Designing a minibinder against a lipoyl-binding domain

The target is a lipoyl-binding domain-containing protein from Bacteroidota.

Target sequence: MKYDILVTEQGEYKTTFSRKYLIRKNYAPLNIKNVISAIPGTIIKLNIALKDEVAEGDVLLELDAMKMHNKILAPMSGIIKSIHVTEGVRVPKNFLMVEFE

Starting minibinder sequence: SSPEEEARLYEKYEELFTKFNEELKEAKSEKEKEKIIEETLKEFKKNAKEAIKAGEVELAYVYMQVMLAISKDNPKLYEKAQKIVKELIKELEQ

Co-folded model of the target and the binder:
């Protein structure tokens, strides 16, 4: 049986969790195509629509977290595959907000 | 809930919201948009209850907030969303 290893500040854990769950649970392999909330916050502005072509560094959305307006930038150039948030919604930490094709 | 159940519940939300966005983009009339929003409210209610049962409180709150956000410009649907949200909050308090 193969296990994936989670490394945390408290130690290593063996796991058979799905890849998607591992991304959500803190210590997961980064997937540049998945734009995930690093901290809890409220979506103030959504600058994209489905199938938009964006360049790396374009502002995708603005998140109000810790009383700061955080601009979430495109980590790559590409096409917006999916959007899982809308303006006015507060998302928890590690929430999948945007996916690239 | 187990990690696998948590992942499944979040994937379902992503699927439903993606479907809503795609349908809304293709809608050709305000009547068609109204039907899409109404059906989305029904799906969200069902899946928010499942999230509550599984102890996924943060996901349930996301469902509730999105229900209010997508219906805010239609008074009839907004009132319906508010009623659903009140029912879900009561389930959370049990």
């Amino acid at each position: 049986m193969k296990y994936d290893i989670l490394v945390t500040e408290q130690g290593e854990y063996k796991t058979t969790f799905s890849r998607k769950y591992l991304i959500r649970k803190n210590y997961a392999p980064l997937n540049i195509k998945n734009v995930i909330s690093a901290i809890p916050g409220t979506i103030i502005k959504l600058n994209i629509a489905l199938k938009d072509e964006v360049a790396e560094g374009d502002v995708l959305l603005e998140l109000d977290a810790m009383k700061m307006h955080n601009k979430i930038l495109a980590p790559m150039s590409g096409i917006i595959k999916s959007i899982h948030v809308t303006e006015g919604v507060r998302v928890p930490k590690n929430f999948l907000m945007v996916e690239f094709e | 809930s187990s990690p696998e159940e948590e992942a499944r519940l979040y994937e379902k939300y992503e699927e439903l919201f993606t479907k809503f966005n795609e349908e809304l983009k293709e809608a050709k009339s305000e009547k068609e948009k109204e039907k899409i929003i109404e059906e989305t409210l029904k799906e969200f209610k069902k899946n928010a209850k499942e999230a509550i049962k599984a102890g996924e409180v943060e996901l349930a709150y996301v469902y509730m907030q999105v229900m209010l956000a997508i219906s805010k410009d239609n008074p009839k649907l907004y009132e319906k969303a508010q009623k659903i949200v009140k029912e879900l909050i009561k389930e959370l308090e049990q």

None of these binders has been made or tested, so every structure and binding effect here is a prediction.

Problem: In the binder's first helix, Y10 rests against target F95 and E11 grazes target R24. What do Y10I and E11K do together?

Solution: The pair is computed to be strongly unfavorable. The mutant has no reliable binding pose, and either mutation could be responsible. The starting design remains the parent sequence.

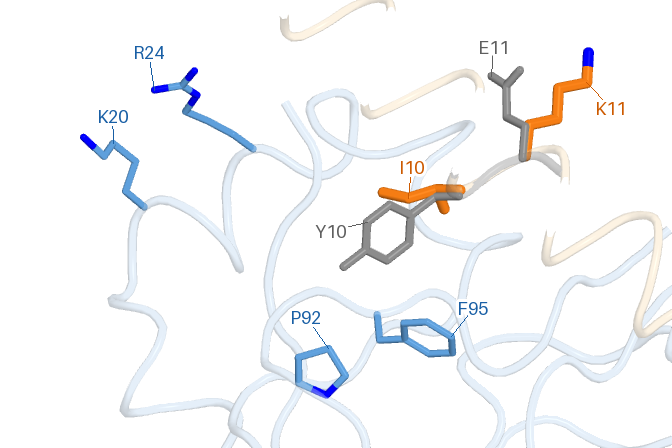
Y10I and E11K near target R24 and F95, with old side chains in gray, new ones in orange and target residues in blue. Here and below, any dashes link polar atoms that lie close in one sampled model; the text follows the consensus of the predictions, so the two can differ.

Problem: What if Y10D alone replaces the tyrosine against target F95 with aspartate?

Solution: This is also computed to be strongly unfavorable, with no dependable pose. A short, charged side chain is probably a poor partner for a phenyl ring.

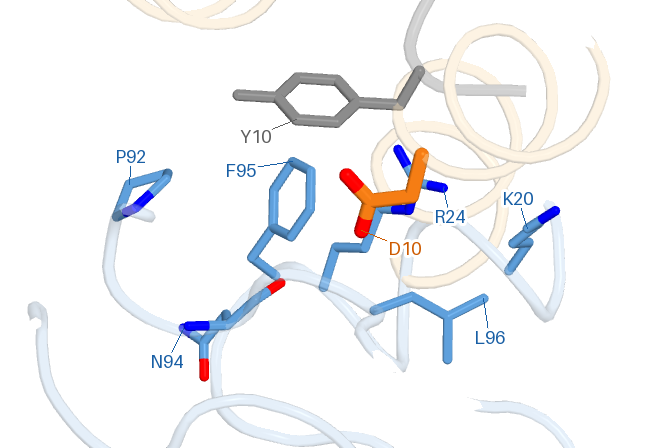
Y10D laid onto the parent's pose, with target P92, F95 and L96.

Problem: Binder E4, early in helix 1, brushes target T16 and F17. How does E4D fare alongside Y10P at the target F95 contact?

Solution: The computed effect is strongly unfavorable, and the binder cannot be placed with confidence. Proline removes the aromatic ring and may disturb the helix, though its effect is not separated from that of E4D.

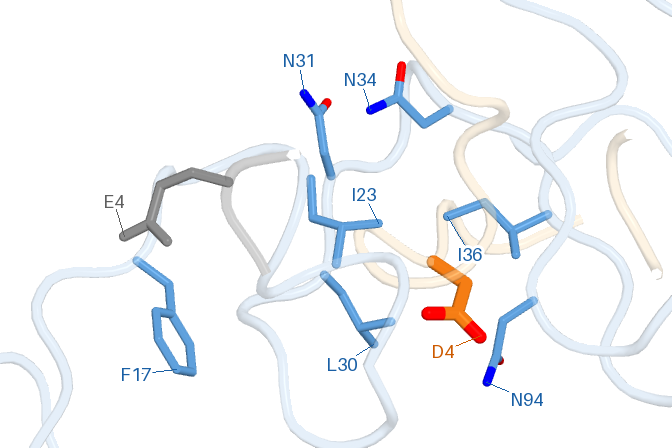
E4D laid onto the parent's pose, with target residues including F17 and I23.

Problem: Binder E14, in helix 1, forms a salt bridge with target R24 and lies against target H84 and L96. What happens when E14K reverses its charge?

Solution: The reversal is computed to be strongly unfavorable. No trustworthy pose emerges, perhaps because attraction to target R24 becomes repulsion.

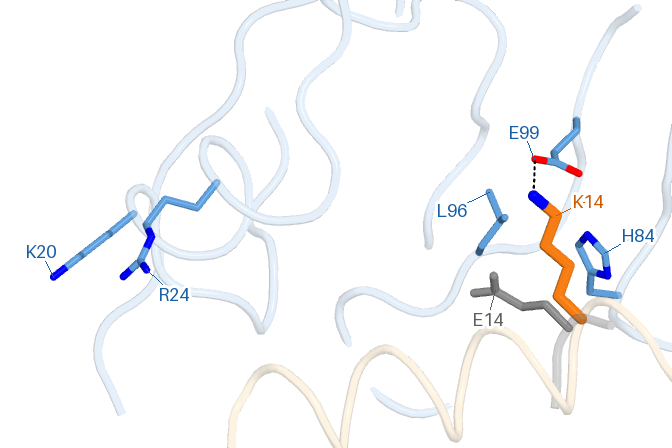
E14K with target R24, H84 and L96.

Problem: Y10I keeps a hydrophobic side chain opposite target F95. How does it do on its own?

Solution: It is computed to be strongly unfavorable, again without a reliable pose. Hydrophobicity alone seems insufficient, and the site probably needs tyrosine's reach or flat ring.

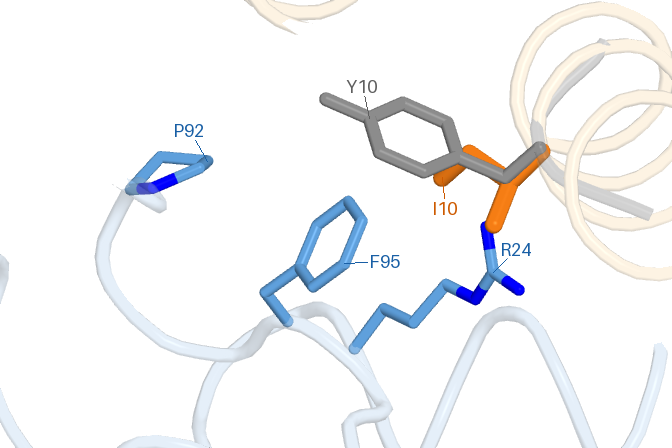
Y10I laid onto the parent's pose, with target R24, P92 and F95.

Problem: Binder F17, in helix 1, covers target I83, H84 and V85. What does the smaller, polar side chain of F17T do?

Solution: The mutation is computed to be unfavorable. T17 makes a hydrogen bond to target H84, but the binder shifts and its Y13 stops packing against that histidine. The new bond apparently cannot replace a broad nonpolar surface.

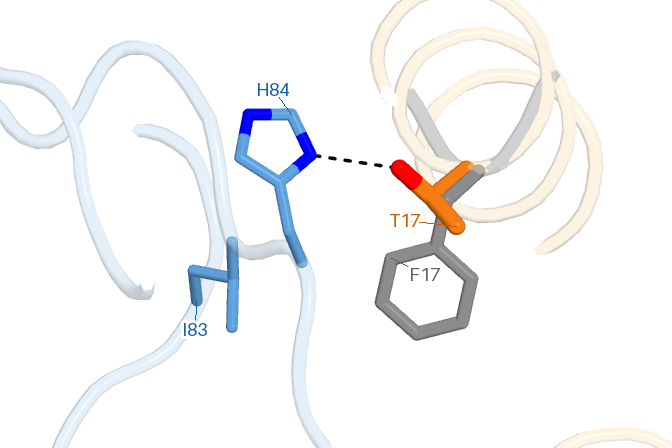
F17T with target I83 and H84, the parent laid onto the mutant's pose.

Problem: One turn along, binder N21 touches target L50 and hydrogen-bonds to the backbone of target I83. What is the effect of N21L?

Solution: This mutation is computed to be favorable and becomes part of the parent sequence. L21 gives up the hydrogen bond and nestles against target L50 and I83. Leucine likely suits these two aliphatic neighbors better than a polar amide does.

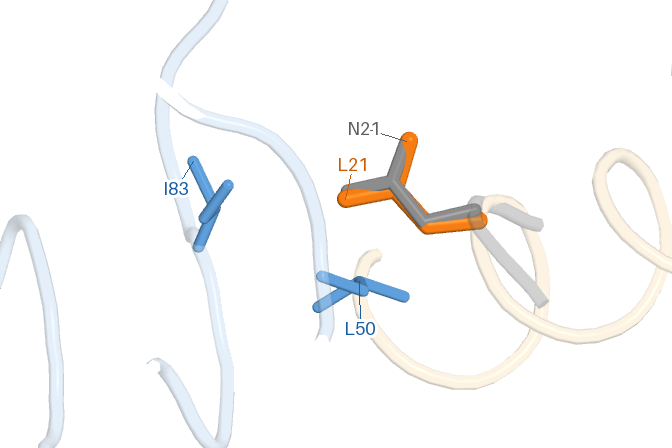
N21L with target L50 and I83.

Problem: In the new parent sequence, binder E4 only skims target M1, S18 and Y21. Does E4M change anything?

Solution: The computed effect is about neutral, so the mutation is not kept. M4 finds no lasting contact, suggesting that this position lies outside the main interface.

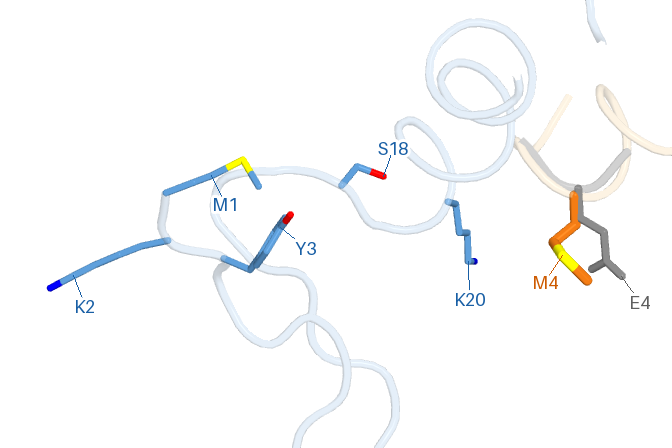
E4M with target M1, Y3 and S18.

Problem: E4Y changes that same peripheral residue, while E14G removes the side chain that meets target R24, H84 and L96. How does the combination fare?

Solution: It is computed to be strongly favorable, and both mutations join N21L in the parent sequence. Y4 has no persistent contact, G14 just grazes target H84, and binder P3 loses its contact with target Y21. However, binder F17 now reaches target T86, and binder T18 meets target L50 and S82. The middle of helix 1 may sit more snugly, but neither mutation can be credited alone.

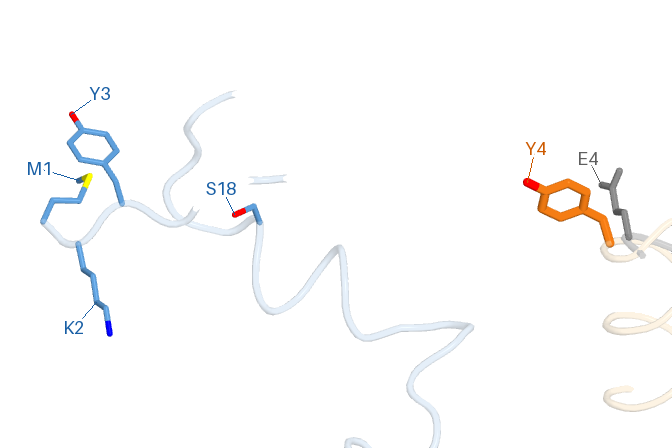
E4Y with target M1, K2, Y3 and S18.

Problem: Binder G14 hardly reaches target H84. What happens when G14Y puts a large ring there?

Solution: The change is computed to be roughly neutral, and glycine stays. In a shifted pose, Y14 lies against target H84, F95 and L96 and hydrogen-bonds to the L96 backbone, while binder T18 bonds to target H84. Binder F17 loses target T86, and T18 loses target L50, so gains and losses may cancel.

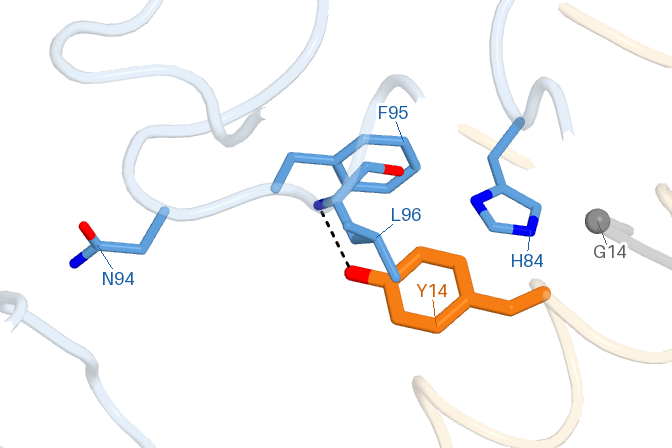
G14Y with target H84, N94, F95 and L96.

Problem: Binder F17 now spans target I83 through T86. How does F17L, which is nonpolar but not aromatic, compare?

Solution: Leucine is computed to be unfavorable. It keeps target H84 and V85 but loses I83 and T86. Like threonine, it probably covers too little of this stretch.

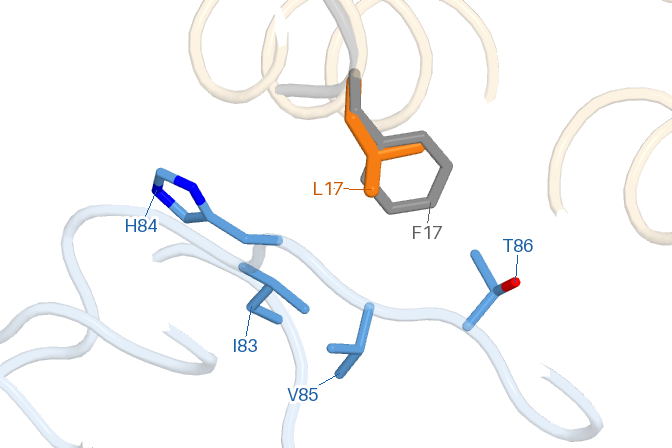
F17L with target I83 through T86, the parent laid onto the mutant's pose.

Problem: What if G14S adds a small polar side chain where glycine brushes target H84?

Solution: The result is computed to be strongly unfavorable. S14 presses against target H84, and binder T18 loses target L50 and S82. Those losses may matter, but the contacts do not explain why serine is so costly when the much larger tyrosine is tolerated.

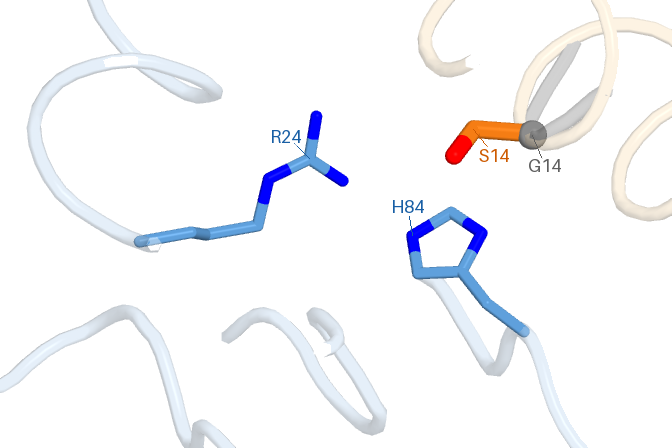
G14S with target R24 and H84, the parent laid onto the mutant's pose.

Problem: In helix 1, binder F17 covers target I83 through T86 and binder E22 leans on target L50. What do F17R and E22L do together?

Solution: They are computed to be strongly unfavorable, leaving no credible pose. Losing phenylalanine is a plausible cause, given the other mutants at position 17, but E22L may contribute.

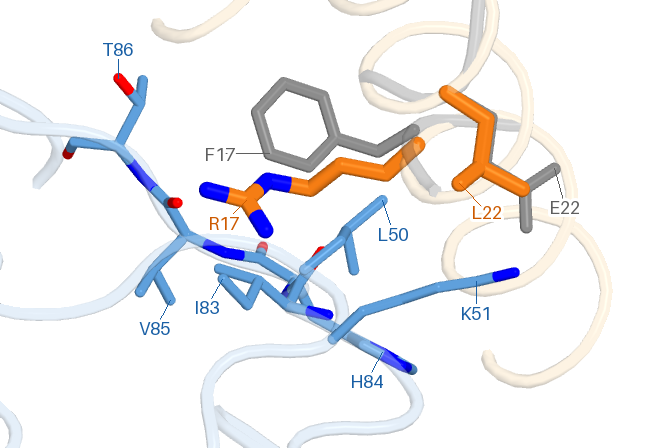
F17R and E22L laid onto the parent's pose, with target L50 and I83 through T86.

Problem: Binder P3, at the start of helix 1, has no stable target contact, while binder L21 sits against target L50 and I83. What follows from P3T with L21A?

Solution: The computed outcome is strongly unfavorable. T3 only skims target K2, Y3, F17 and S18, and A21 scarcely reaches target L50. The binder moves, and its T18 loses target L50 and S82. Alanine may be too short for this patch, although the two mutations are not separated.

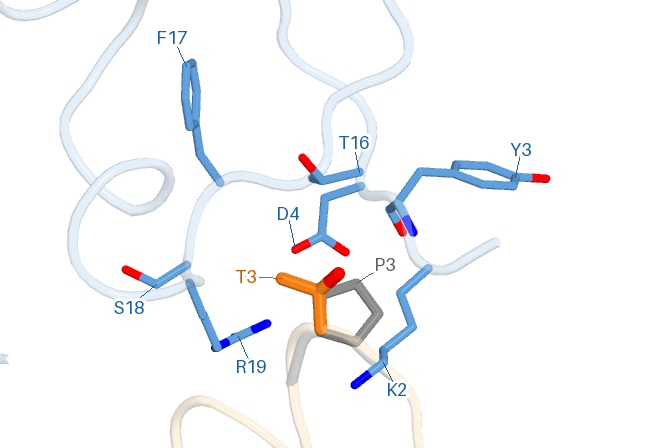
P3T with target K2, Y3, F17 and S18, the parent laid onto the mutant's pose.

Problem: In helix 3, binder E58 rests on target P92. What does E58R do?

Solution: Arginine is computed to be strongly unfavorable. It still touches target P92, but the pose changes. Its length or positive charge could be responsible, and the contacts do not settle the matter.

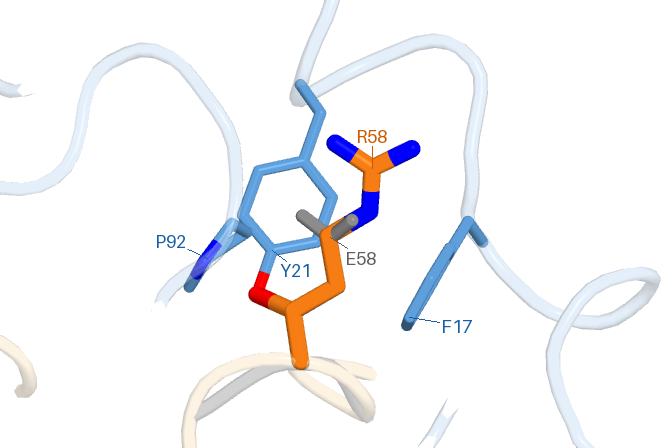
E58R with target F17, Y21 and P92, the parent laid onto the mutant's pose.

Problem: Binder K25, in helix 1, lightly touches target L50 and K51. How does K25E fare with E58A, which shortens the side chain on target P92?

Solution: This mutant is computed to be unfavorable. E25 makes no consistent contact, while A58 still meets target P92. These small contact changes do not reveal which mutation carries the cost.

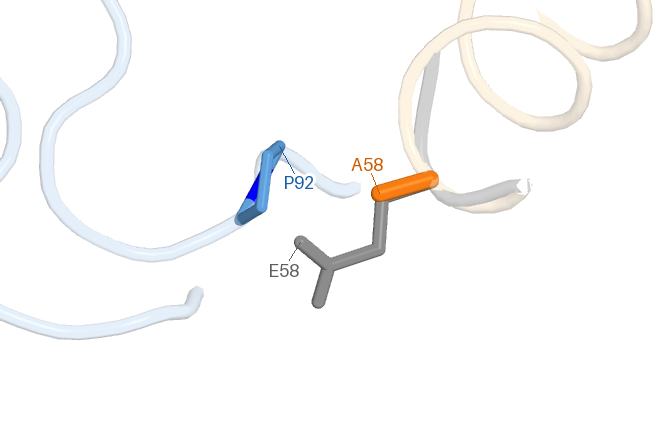
E58A with target P92, the parent laid onto the mutant's pose.

Problem: Binder Y13, in helix 1, contacts target H84 and F95 and hydrogen-bonds to the H84 backbone. What happens when Y13V is paired with E58H, opposite target P92?

Solution: Together they are computed to be strongly unfavorable, and the pose becomes uncertain. Valine has neither tyrosine's ring nor its hydroxyl, which could explain the result, but position 58 is also sensitive.

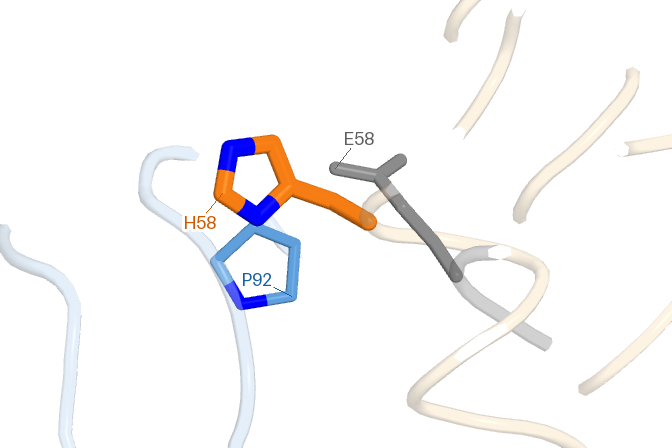
E58H with target P92.

Problem: Binder Q65, in helix 3, lies along target V89 and R90 and hydrogen-bonds to the R90 backbone. What does Q65M do with K25E, at the light contact with target L50 and K51?

Solution: The pair is computed to be strongly unfavorable. M65 keeps the packing but loses the hydrogen bond, E25 has no lasting contact, and the binder shifts. The bond may help position helix 3, though K25E could share the cost.

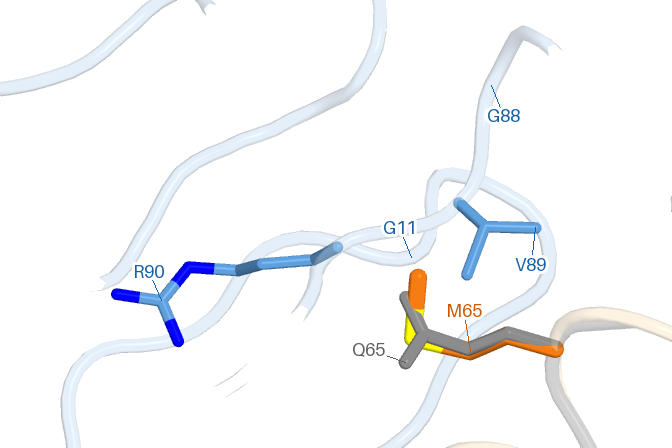
Q65M with target G88, V89 and R90, the parent laid onto the mutant's pose.

The best design carries E4Y, E14G and N21L. It is computed to be much more favorable than the start, and its interface is predicted with confidence.

Final sequence: SSPYEEARLYEKYGELFTKFLEELKEAKSEKEKEKIIEETLKEFKKNAKEAIKAGEVELAYVYMQVMLAISKDNPKLYEKAQKIVKELIKELEQ

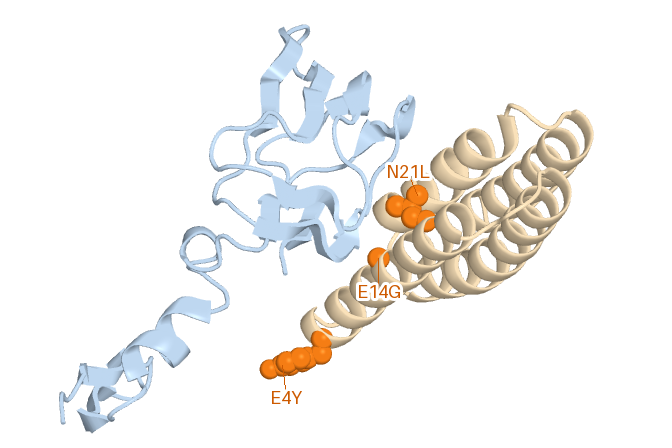
The final complex, with the target in pale blue, the binder in pale orange and the side chains that differ from the start as orange spheres.

The predictions favor a row of aromatic residues on binder helix 1: Y10 against target F95, Y13 against target H84 and F95 with a bond to the H84 backbone, and F17 across target I83 through T86. Beside them, they prefer leucine to asparagine at binder position 21, against target L50 and I83. Binder T18 and E22 also meet target L50, and T18 touches target S82 and hydrogen-bonds to the I83 backbone.

On helix 3, the favored design keeps E58 on target P92, V62 on target F95, V66 on target V89, and Q65 bonded to the backbone of target R90. The case for the two valines rests on their modelled contacts alone.

The predictions argue against giving up the rings at binder positions 10 and 17, and against lysine at 14 or arginine at 58. Shrinking Y13 or L21 and replacing Q65 also look risky, though that evidence comes from double mutants. Position 14 accepts glycine or tyrosine but not serine, so a mutation there is best judged by its predicted effect on the whole interface.